Reading a binder interface on the chemotaxis protein CheX

The target is CheX from Bacillaceae, a chemotaxis protein; the sequence shown may be one domain of it. The binder is a 65-residue minibinder.

Target sequence: MNISDSLPQLLKQAILSFQTSMPVSMSIEPNTSLVDEFENSQRVSIQLIGDLQATLIIEGEEETFSKIAQLMFGMDLQKEMLSSFTCELGNMVAGSIATEATSYKLHVDITPPTLHLDVMVERNSSFTLPIKCEDSGYLHVALLPLSS

Starting binder sequence: SKLEKVLKKFREVRKKFRKIAEKLIEIAEENGDDEKVKRLKKVQKKYYKNSKVIIKKLIKFFLKQ

Folding the sequences together gives this model.
Amino acid sequence: MNISDSLPQLLKQAILSFQTSMPVSMSIEPNTSLVDEFENSQRVSIQLIGDLQATLIIEGEEETFSKIAQLMFGMDLQKEMLSSFTCELGNMVAGSIATEATSYKLHVDITPPTLHLDVMVERNSSFTLPIKCEDSGYLHVALLPLSS
Amino acid sequence: SKLEKVLKKFREVRKKFRKIAEKLIEIAEENGDDEKVKRLKKVQKKYYKNSKVIIKKLIKFFLKQ
């Protein structure tokens, strides 16, 4: 099986596992259209290396991340604190992907998350999942293969 | 304090997240799959290495307020 064909399924399984650790309801809505433009967007990228070479991207409105943090911690996180929280979310999703990759007998290592990125992200519905986060809004979570 | 409350919640979420991988490690150990145990433990180690750096930054920003 081509690994690129497995990335959407791997990502879906990783998100289903990851969200059980969160106090905020997160549901995958594959039939919902992707948001055209997030206002004041935040984006985290994490490179996955080894047997799988791909970029994990989590993107959404700053307000959505702030609302998730408020539900989780009972307070607004702002600026650098919110950025740190967003990076930890990305780190957890990347860890979940690497964990699920062991079911495909793939050795996957995760790199530190980066919040400010010049990663060119094309909207590709085949590799991007819209995630509805309770009353907080939508996130886009993408697992994009590196060029072969 | 607010910092202690945030750290407690972070640790609770990380603990739940860790338990997912711990259950998979237990299953792999029961199956005698030593390579999968090594892979899962390596993933967990790298996740926690990254998480520690992230949480240090969060603490630093709280203390600057």

Structures and outcomes alike are computed: the labels below come from predicted interface quality, not from measured binding.

The site on the target is mostly helical, with greasy residues (Phe18, Phe73, Met81, Phe85, Met92), small ones (Gly95, Ala98) and an acidic one, Glu88. Beside them lie the strand residues Val108, Asp109 and Ile110 and loop residues such as His107 and Pro112. The binder lays two helices across it. In helix 1, Val6, Phe10, Val13 and Phe17 face the target's greasy patches. In helix 2, Leu40, Val43, Tyr47, Ile54 and Leu58 continue the contact, while Arg39, Lys46, Asn50 and Ser51 add polar bonds. All mutations below are in the binder.

1. The parent sequence is the starting binder, whose Lys36, in helix 2, rests against the target's Thr102. What happens with p.Lys36Arg, which keeps the positive charge on a larger side chain? Result: The mutation is predicted to be highly damaging, and the parent sequence stays. The model finds no trustworthy placement, so there are no new contacts to read, and the old ones do not explain so large a drop.

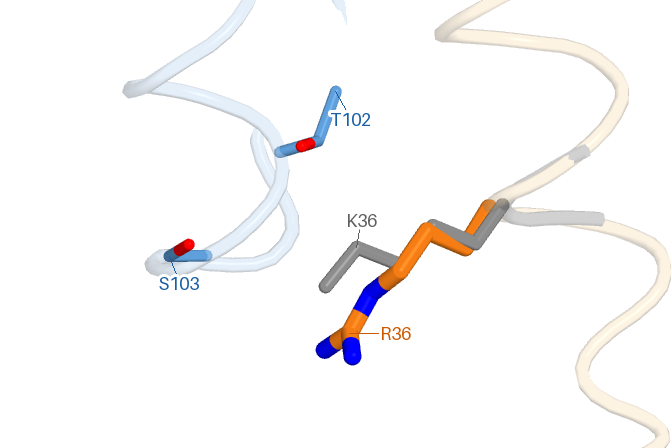
Close-up of p.Lys36Arg, laid onto the earlier pose, near the target's Thr102 and Ser103, with the old side chain gray, the new one orange and the target's residues blue. Dashes in these pictures mark polar contacts in a single prediction; a bond that most other predictions lack is treated as absent in the text.

2. Leu58, late in helix 2, lies against the target's Ser84. Can a polar side chain stand in for it, as in p.Leu58Gln? Result: This design is a far poorer predicted binder, and the parent sequence is kept. Again no reliable pose emerges. Losing a greasy side chain here may be part of the cause.

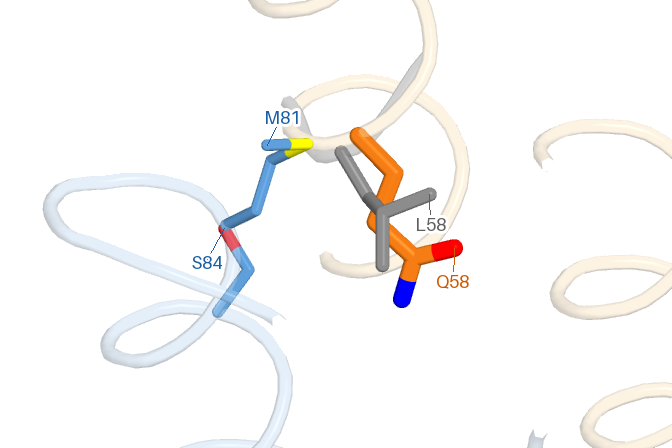
Close-up of p.Leu58Gln, laid onto the earlier pose, near the target's Met81 and Ser84.

3. The next design carries p.Val6Met + p.Val13Asn + p.Tyr47Pro + p.Ile54Leu. Val6 touches the target's Phe73 and Met75; Val13 touches Pro23, Met72 and Met92. Tyr47 hydrogen-bonds to Glu88, and its backbone bonds to Asn91. Ile54 spans Ser84, Cys87, Glu88, Asn91 and Pro113. Does the interface survive all four? Result: It deteriorates badly in the model, and the parent sequence stays. No pose can be trusted, and the mutations cannot be judged separately. Polar Asn13 in a greasy spot is one plausible contributor.

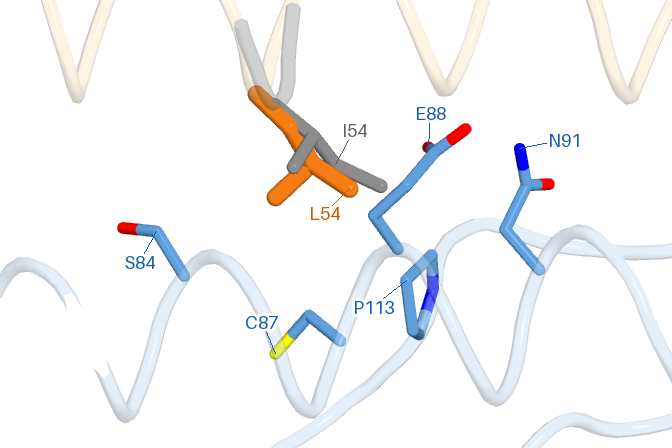
Close-up of p.Ile54Leu near the target's Ser84, Cys87, Glu88, Asn91 and Pro113.

4. Lys42, in helix 2, makes no lasting contact with the target. Would p.Lys42His give this position a role? Result: The modelled interface improves, and this design becomes the parent sequence. His42 rests against the target's His107 and hydrogen-bonds to Asp109. Arg39 leaves His107 for Thr102 and Lys105, and Lys46 loses its bond to the backbone of Ile110. The likely gain is a polar partner for acidic Asp109.

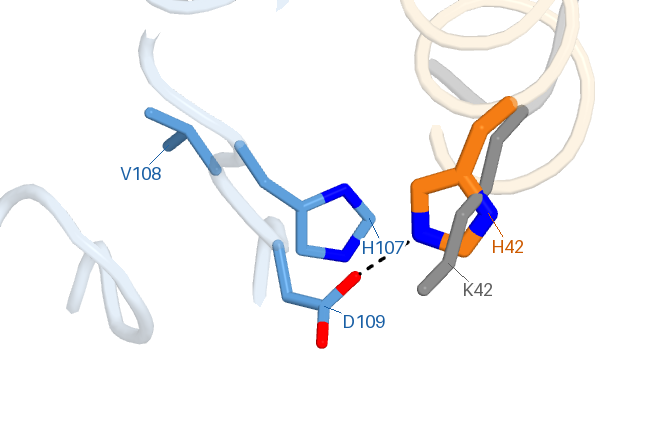
Close-up of p.Lys42His near the target's His107, Val108 and Asp109.

5. With His42 in place, Lys36 still rests against the target's Thr102. Does p.Lys36Arg fare differently in this new setting? Result: It is again predicted to bind much more weakly, and the parent sequence is unchanged. The model offers no dependable pose, and the contacts give no reason.

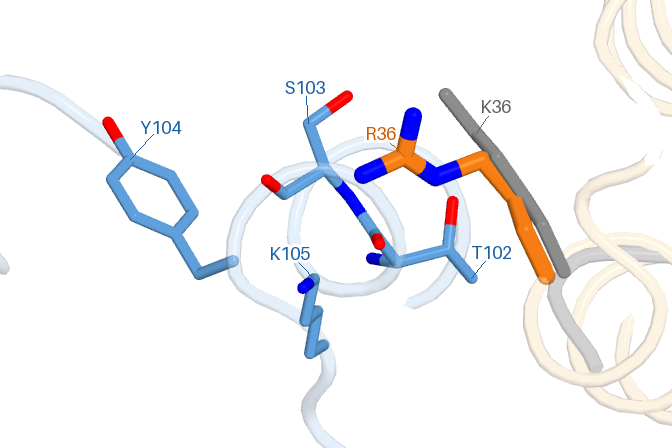
Close-up of p.Lys36Arg, laid onto the earlier pose, near the target's Thr102, Ser103, Tyr104 and Lys105.

6. Now consider p.Lys2Arg + p.Phe10Tyr + p.Ile20Val + p.Lys46Pro. Lys2 touches the target's Met75, Phe10 lies on Phe73 and Glu88, Ile20 grazes Ser17, Thr20 and Ser21, and Lys46 sits against Asp109. Is this mix acceptable? Result: The combination is predicted to be severely damaging and is not carried forward. Tyr10 keeps both contacts, but Arg2 has none that lasts, Val20 loses Ser21, and Pro46 only grazes Asp109 and Ile110. Removing a positive charge beside Asp109 may hurt, though no single mutation can be blamed.

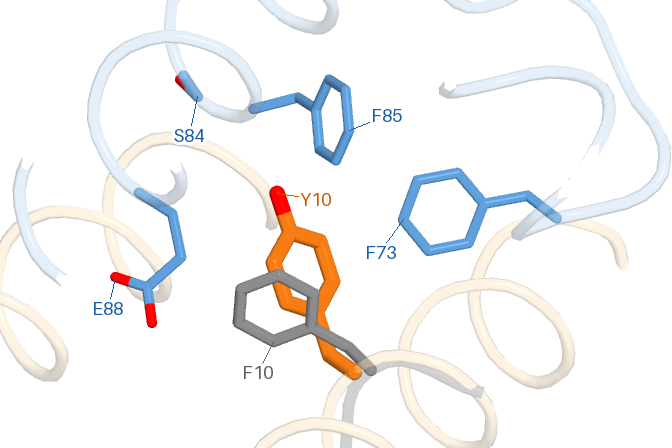
Close-up of p.Phe10Tyr near the target's Phe73, Ser84, Phe85 and Glu88.

7. What of p.Ile20Leu + p.Val43Ala + p.Asn50Ala + p.Ile54Arg? Ile20 only grazes the target's Ser17, Thr20 and Ser21, while Val43 fits against Gly95 and Ala98. Asn50 hydrogen-bonds to Asn91 and to the backbone of Thr111, and Ile54 covers Ser84, Cys87, Glu88, Asn91 and Pro113. Result: This is a far poorer predicted binder, so the parent sequence remains. No credible pose is available. Ala50 cannot make Asn50's side-chain bonds, which may contribute.

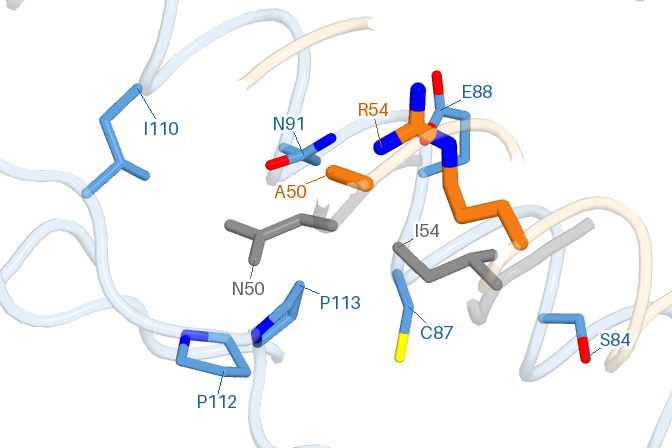
Close-up of p.Ile54Arg and p.Asn50Ala, laid onto the earlier pose, near the target's Ser84, Cys87, Glu88, Asn91, Ile110, Pro112 and Pro113.

8. Lys57 sits at the rim and only grazes the target's Ser84. Does p.Lys57Leu, swapping charge for grease, help? Result: It is predicted to be damaging, and the parent sequence stays. Leu57 makes the same faint contact with Ser84, so the contacts do not account for the loss.

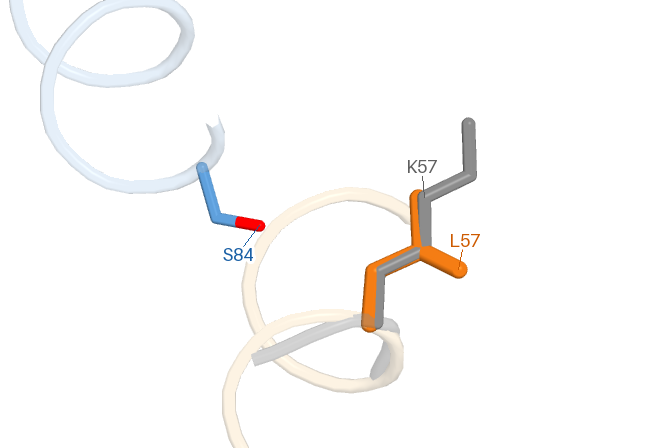
Close-up of p.Lys57Leu near the target's Ser84.

9. Next comes p.Lys36Arg + p.Tyr47Glu + p.Ile54Asn + p.Phe61Ala. Lys36 touches the target's Thr102, Tyr47 bonds to Glu88 and Asn91, Ile54 covers Ser84, Cys87, Glu88, Asn91 and Pro113, and Phe61 rests on Glu80. Can polar and smaller side chains serve here? Result: The design is predicted to bind more tightly and becomes the parent sequence. Arg36 hydrogen-bonds to Thr102 and Asn54 to Glu88. Glu47 bonds to Asn91 through both backbone and side chain, despite lying near the like-charged Glu88. Ala61 touches Glu80 and Met81. Elsewhere, Arg14 gains a salt bridge with Glu88, and Leu58 a backbone bond to Ser84. The added polar bonds probably help, but the credit cannot be divided.

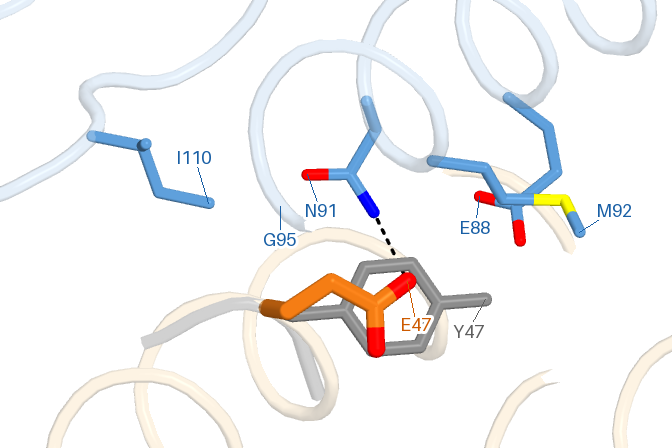
Close-up of p.Tyr47Glu near the target's Glu88, Asn91, Met92, Gly95 and Ile110.

10. From this parent sequence, how does p.Lys2Arg + p.Phe17Asn + p.Leu40Gln + p.Leu58His do? Lys2 grazes the target's Met75, Phe17 covers Phe18, Ser21 and Met92, Leu40 lies on Thr99 and Thr102, and Leu58 touches Met81. Result: The modelled interface deteriorates sharply, and the mutations are dropped. Arg2 makes no lasting contact, Asn17 only grazes Met92, Gln40 keeps Thr99 alone, and His58 touches Ser84 but not Met81. Arg14 also loses its salt bridge. Smaller, polar Asn17 probably covers the greasy patch less well, but the loss is shared among four mutations.

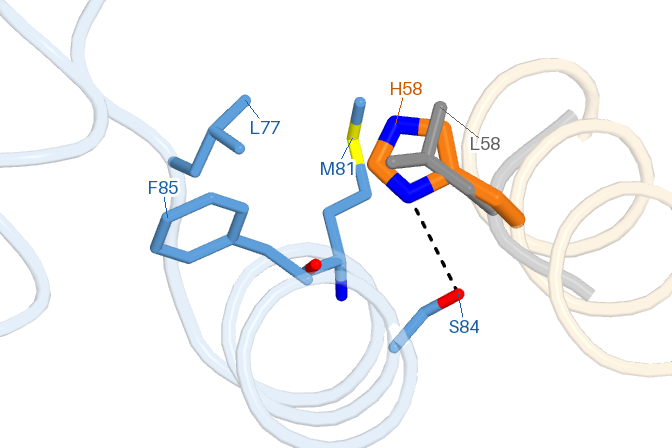
Close-up of p.Leu58His near the target's Leu77, Met81, Ser84 and Phe85.

11. Another design has p.Phe10His + p.Arg39Trp + p.Glu47Ser + p.Ala61Val. Phe10 lies on the target's Phe73, Phe85 and Glu88, Arg39 hydrogen-bonds to His107, Glu47 bonds to Asn91, and Ala61 touches Glu80 and Met81. Could broad Trp39 make up for the other changes? Result: No; the design is a much poorer predicted binder, and the parent sequence holds. Trp39 reaches Thr99, Thr102, His107 and Val108 and bonds to the backbone of Ala98. His10, however, contacts only Ser84, while Ser47 and Val61 make only faint contacts. Losing Phe10's greasy contacts is a likely factor, not a proven one.

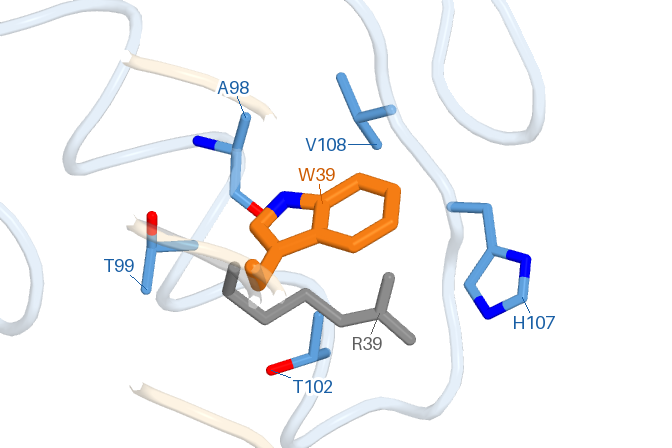
Close-up of p.Arg39Trp, with the old binder laid onto the new pose, near the target's Ala98, Thr99, Thr102, His107 and Val108.

12. What does p.Val13Ala + p.Lys46Arg + p.Asn50Leu + p.Phe62Asn do? Val13 touches the target's Pro23 and Met92, Lys46 grazes Asp109 and Ile110, Asn50 hydrogen-bonds to Asn91, and Phe62 rests on Met81. Result: The set is predicted to be highly damaging and is not kept. Yet Arg46 forms a salt bridge with Asp109, Leu50 reaches Ile110, Thr111 and Pro112, and Asn62 still touches Met81. Ala13 only grazes Ser21 and Met72, perhaps because it is too small to fill Val13's place.

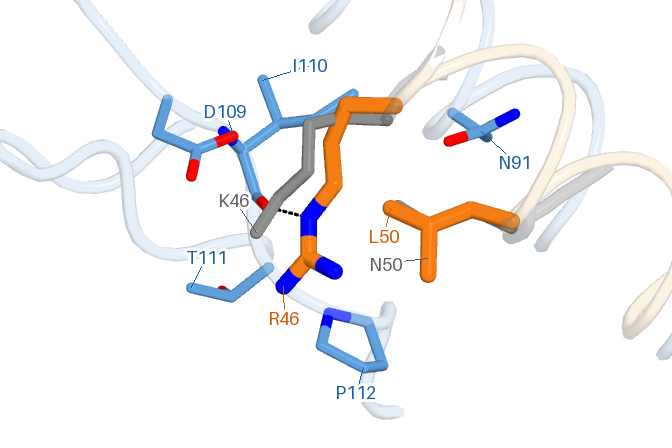
Close-up of p.Asn50Leu and p.Lys46Arg near the target's Asn91, Asp109, Ile110, Thr111 and Pro112.

13. Lys9, in helix 1, rests on the target's Phe73. Would p.Lys9Phe, pairing one aromatic ring with another, do better? Result: This single mutation is predicted to weaken binding greatly, and the parent sequence stays. Phe9 finds no lasting contact. Val13 also loses Pro23, and Leu58 its backbone bond to Ser84. Bulky Phe seems not to suit this position.

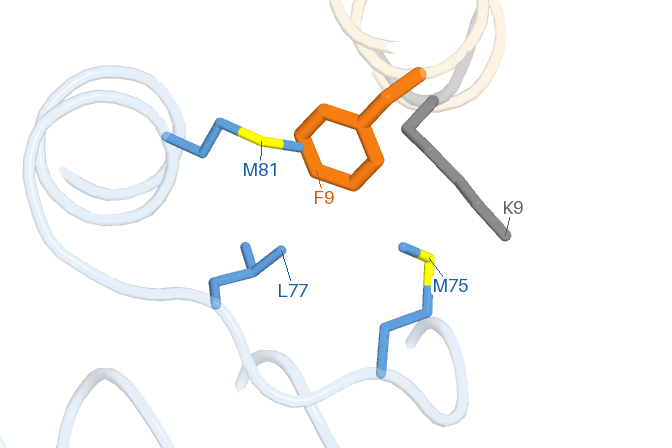
Close-up of p.Lys9Phe, with the old binder laid onto the new pose, near the target's Met75, Leu77 and Met81.

14. Consider p.Phe10Trp + p.Lys16Ser + p.Leu40Tyr + p.Ser51His. Phe10 lies on the target's Phe73, Phe85 and Glu88, Lys16 touches Ser21, Leu40 rests on Thr99 and Thr102, and Ser51 hydrogen-bonds to Glu88. Do larger rings strengthen the interface? Result: It deteriorates greatly in the model, and the parent sequence is retained. Trp10 keeps Phe73 and Phe85, and Ser16 keeps Ser21, but Tyr40 only grazes Val108 and His51 loses its bond. Arg36 and Asn54 lose their hydrogen bonds too, although Arg39 gains a salt bridge with Asp109. Bulkier Tyr40 may fit poorly, but its effect is not isolated.

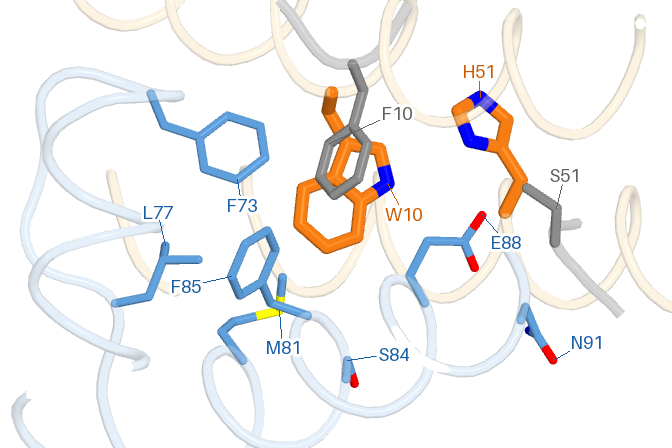
Close-up of p.Phe10Trp and p.Ser51His near the target's Phe73, Leu77, Met81, Ser84, Phe85, Glu88 and Asn91.

15. Can isoleucine serve widely, as in p.Lys9Gln + p.Arg14Ile + p.Phe17Ile + p.Leu58Ile? Lys9 touches the target's Phe73, Arg14 forms a salt bridge with Glu88, Phe17 covers Phe18, Ser21 and Met92, and Leu58 touches Met81. Result: The design is predicted to bind far more weakly and is set aside. Gln9 and Ile17 keep their contacts, and Ile58 touches Met81 and Ser84. Uncharged Ile14 cannot keep the salt bridge, a probable part of the loss.

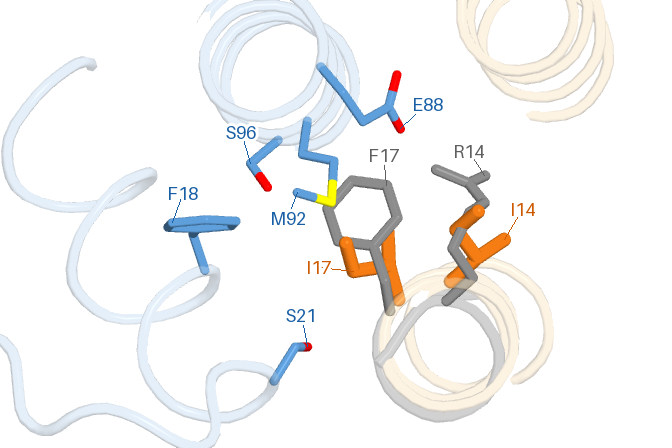
Close-up of p.Phe17Ile and p.Arg14Ile near the target's Phe18, Ser21, Glu88, Met92 and Ser96.

16. How does p.Glu35Val + p.Arg39Leu + p.Asn50Phe + p.Phe62Leu compare? Glu35 grazes the target's His107, Arg39 hydrogen-bonds to it, Asn50 bonds to Asn91, and Phe62 rests on Met81. Result: The combination is predicted to be tolerated, roughly level with the parent sequence, which stays. Leu39 touches Thr102 and His107, Phe50 reaches Ile110, Thr111 and Pro112, and Leu62 keeps Met81. New greasy contacts may offset the lost polar bonds.

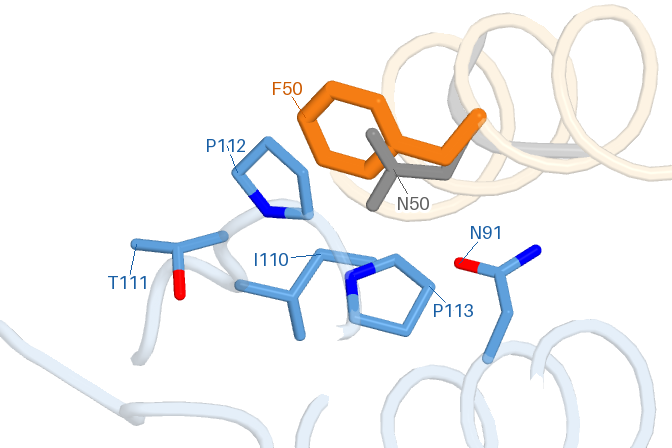
Close-up of p.Asn50Phe near the target's Asn91, Ile110, Thr111, Pro112 and Pro113.

17. Asn50 hydrogen-bonds to the target's Asn91. Is p.Asn50His, tested alone, an improvement? Result: It makes no clear predicted difference, and the parent sequence is kept. His50 gives up Asn91, bonds to the backbone of Ile110 and touches Thr111 and Pro112. One polar contact seems to replace another.

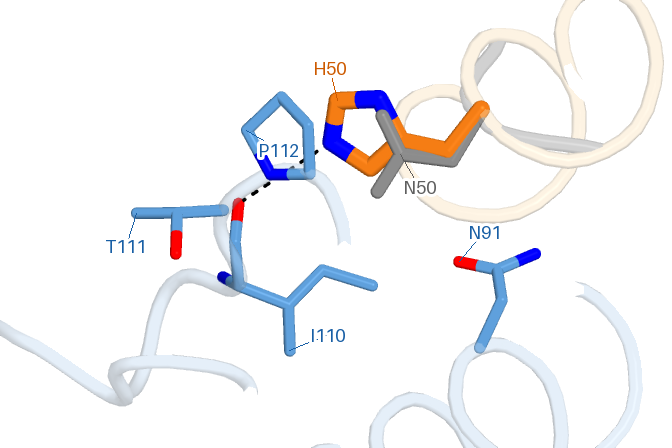
Close-up of p.Asn50His near the target's Asn91, Ile110, Thr111 and Pro112.

The overall best is therefore the design from paragraph 9, which carries p.Lys36Arg + p.Lys42His + p.Tyr47Glu + p.Ile54Asn + p.Phe61Ala. It is a far better predicted binder than the start.

Final binder sequence: SKLEKVLKKFREVRKKFRKIAEKLIEIAEENGDDERVKRLKHVQKKEYKNSKVNIKKLIKAFLKQ

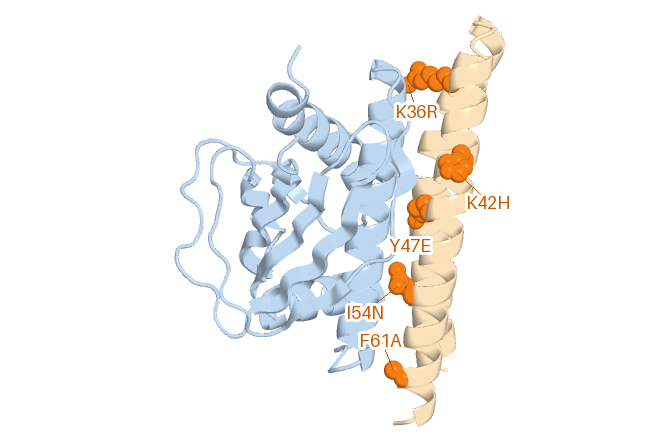
The whole final complex, with the target pale blue, the binder pale orange and the side chains that differ from the start as orange spheres.

What does this target want from a binder? The predictions favor greasy side chains at positions 10, 13, 17, 40 and 58, facing the target's Phe73, Phe85, Met92, Thr99 and Met81. Every replacement tried there loses, though only p.Leu58Gln is tested alone. Position 9 favors Lys over Phe, and position 57 Lys over Leu, so added grease is not always useful. Near Asp109, His42 is the clearest single gain. Around Glu88, polar or positive partners such as Arg14, Ser51 and Asn54 look suitable, with their separate worth unproven. Position 50 is more forgiving: His is level alone, and Phe is level in company. Arg36 carries a warning: damaging alone in two earlier settings, it appears in the best design only alongside other mutations, so a mutation's predicted value can depend on its surroundings.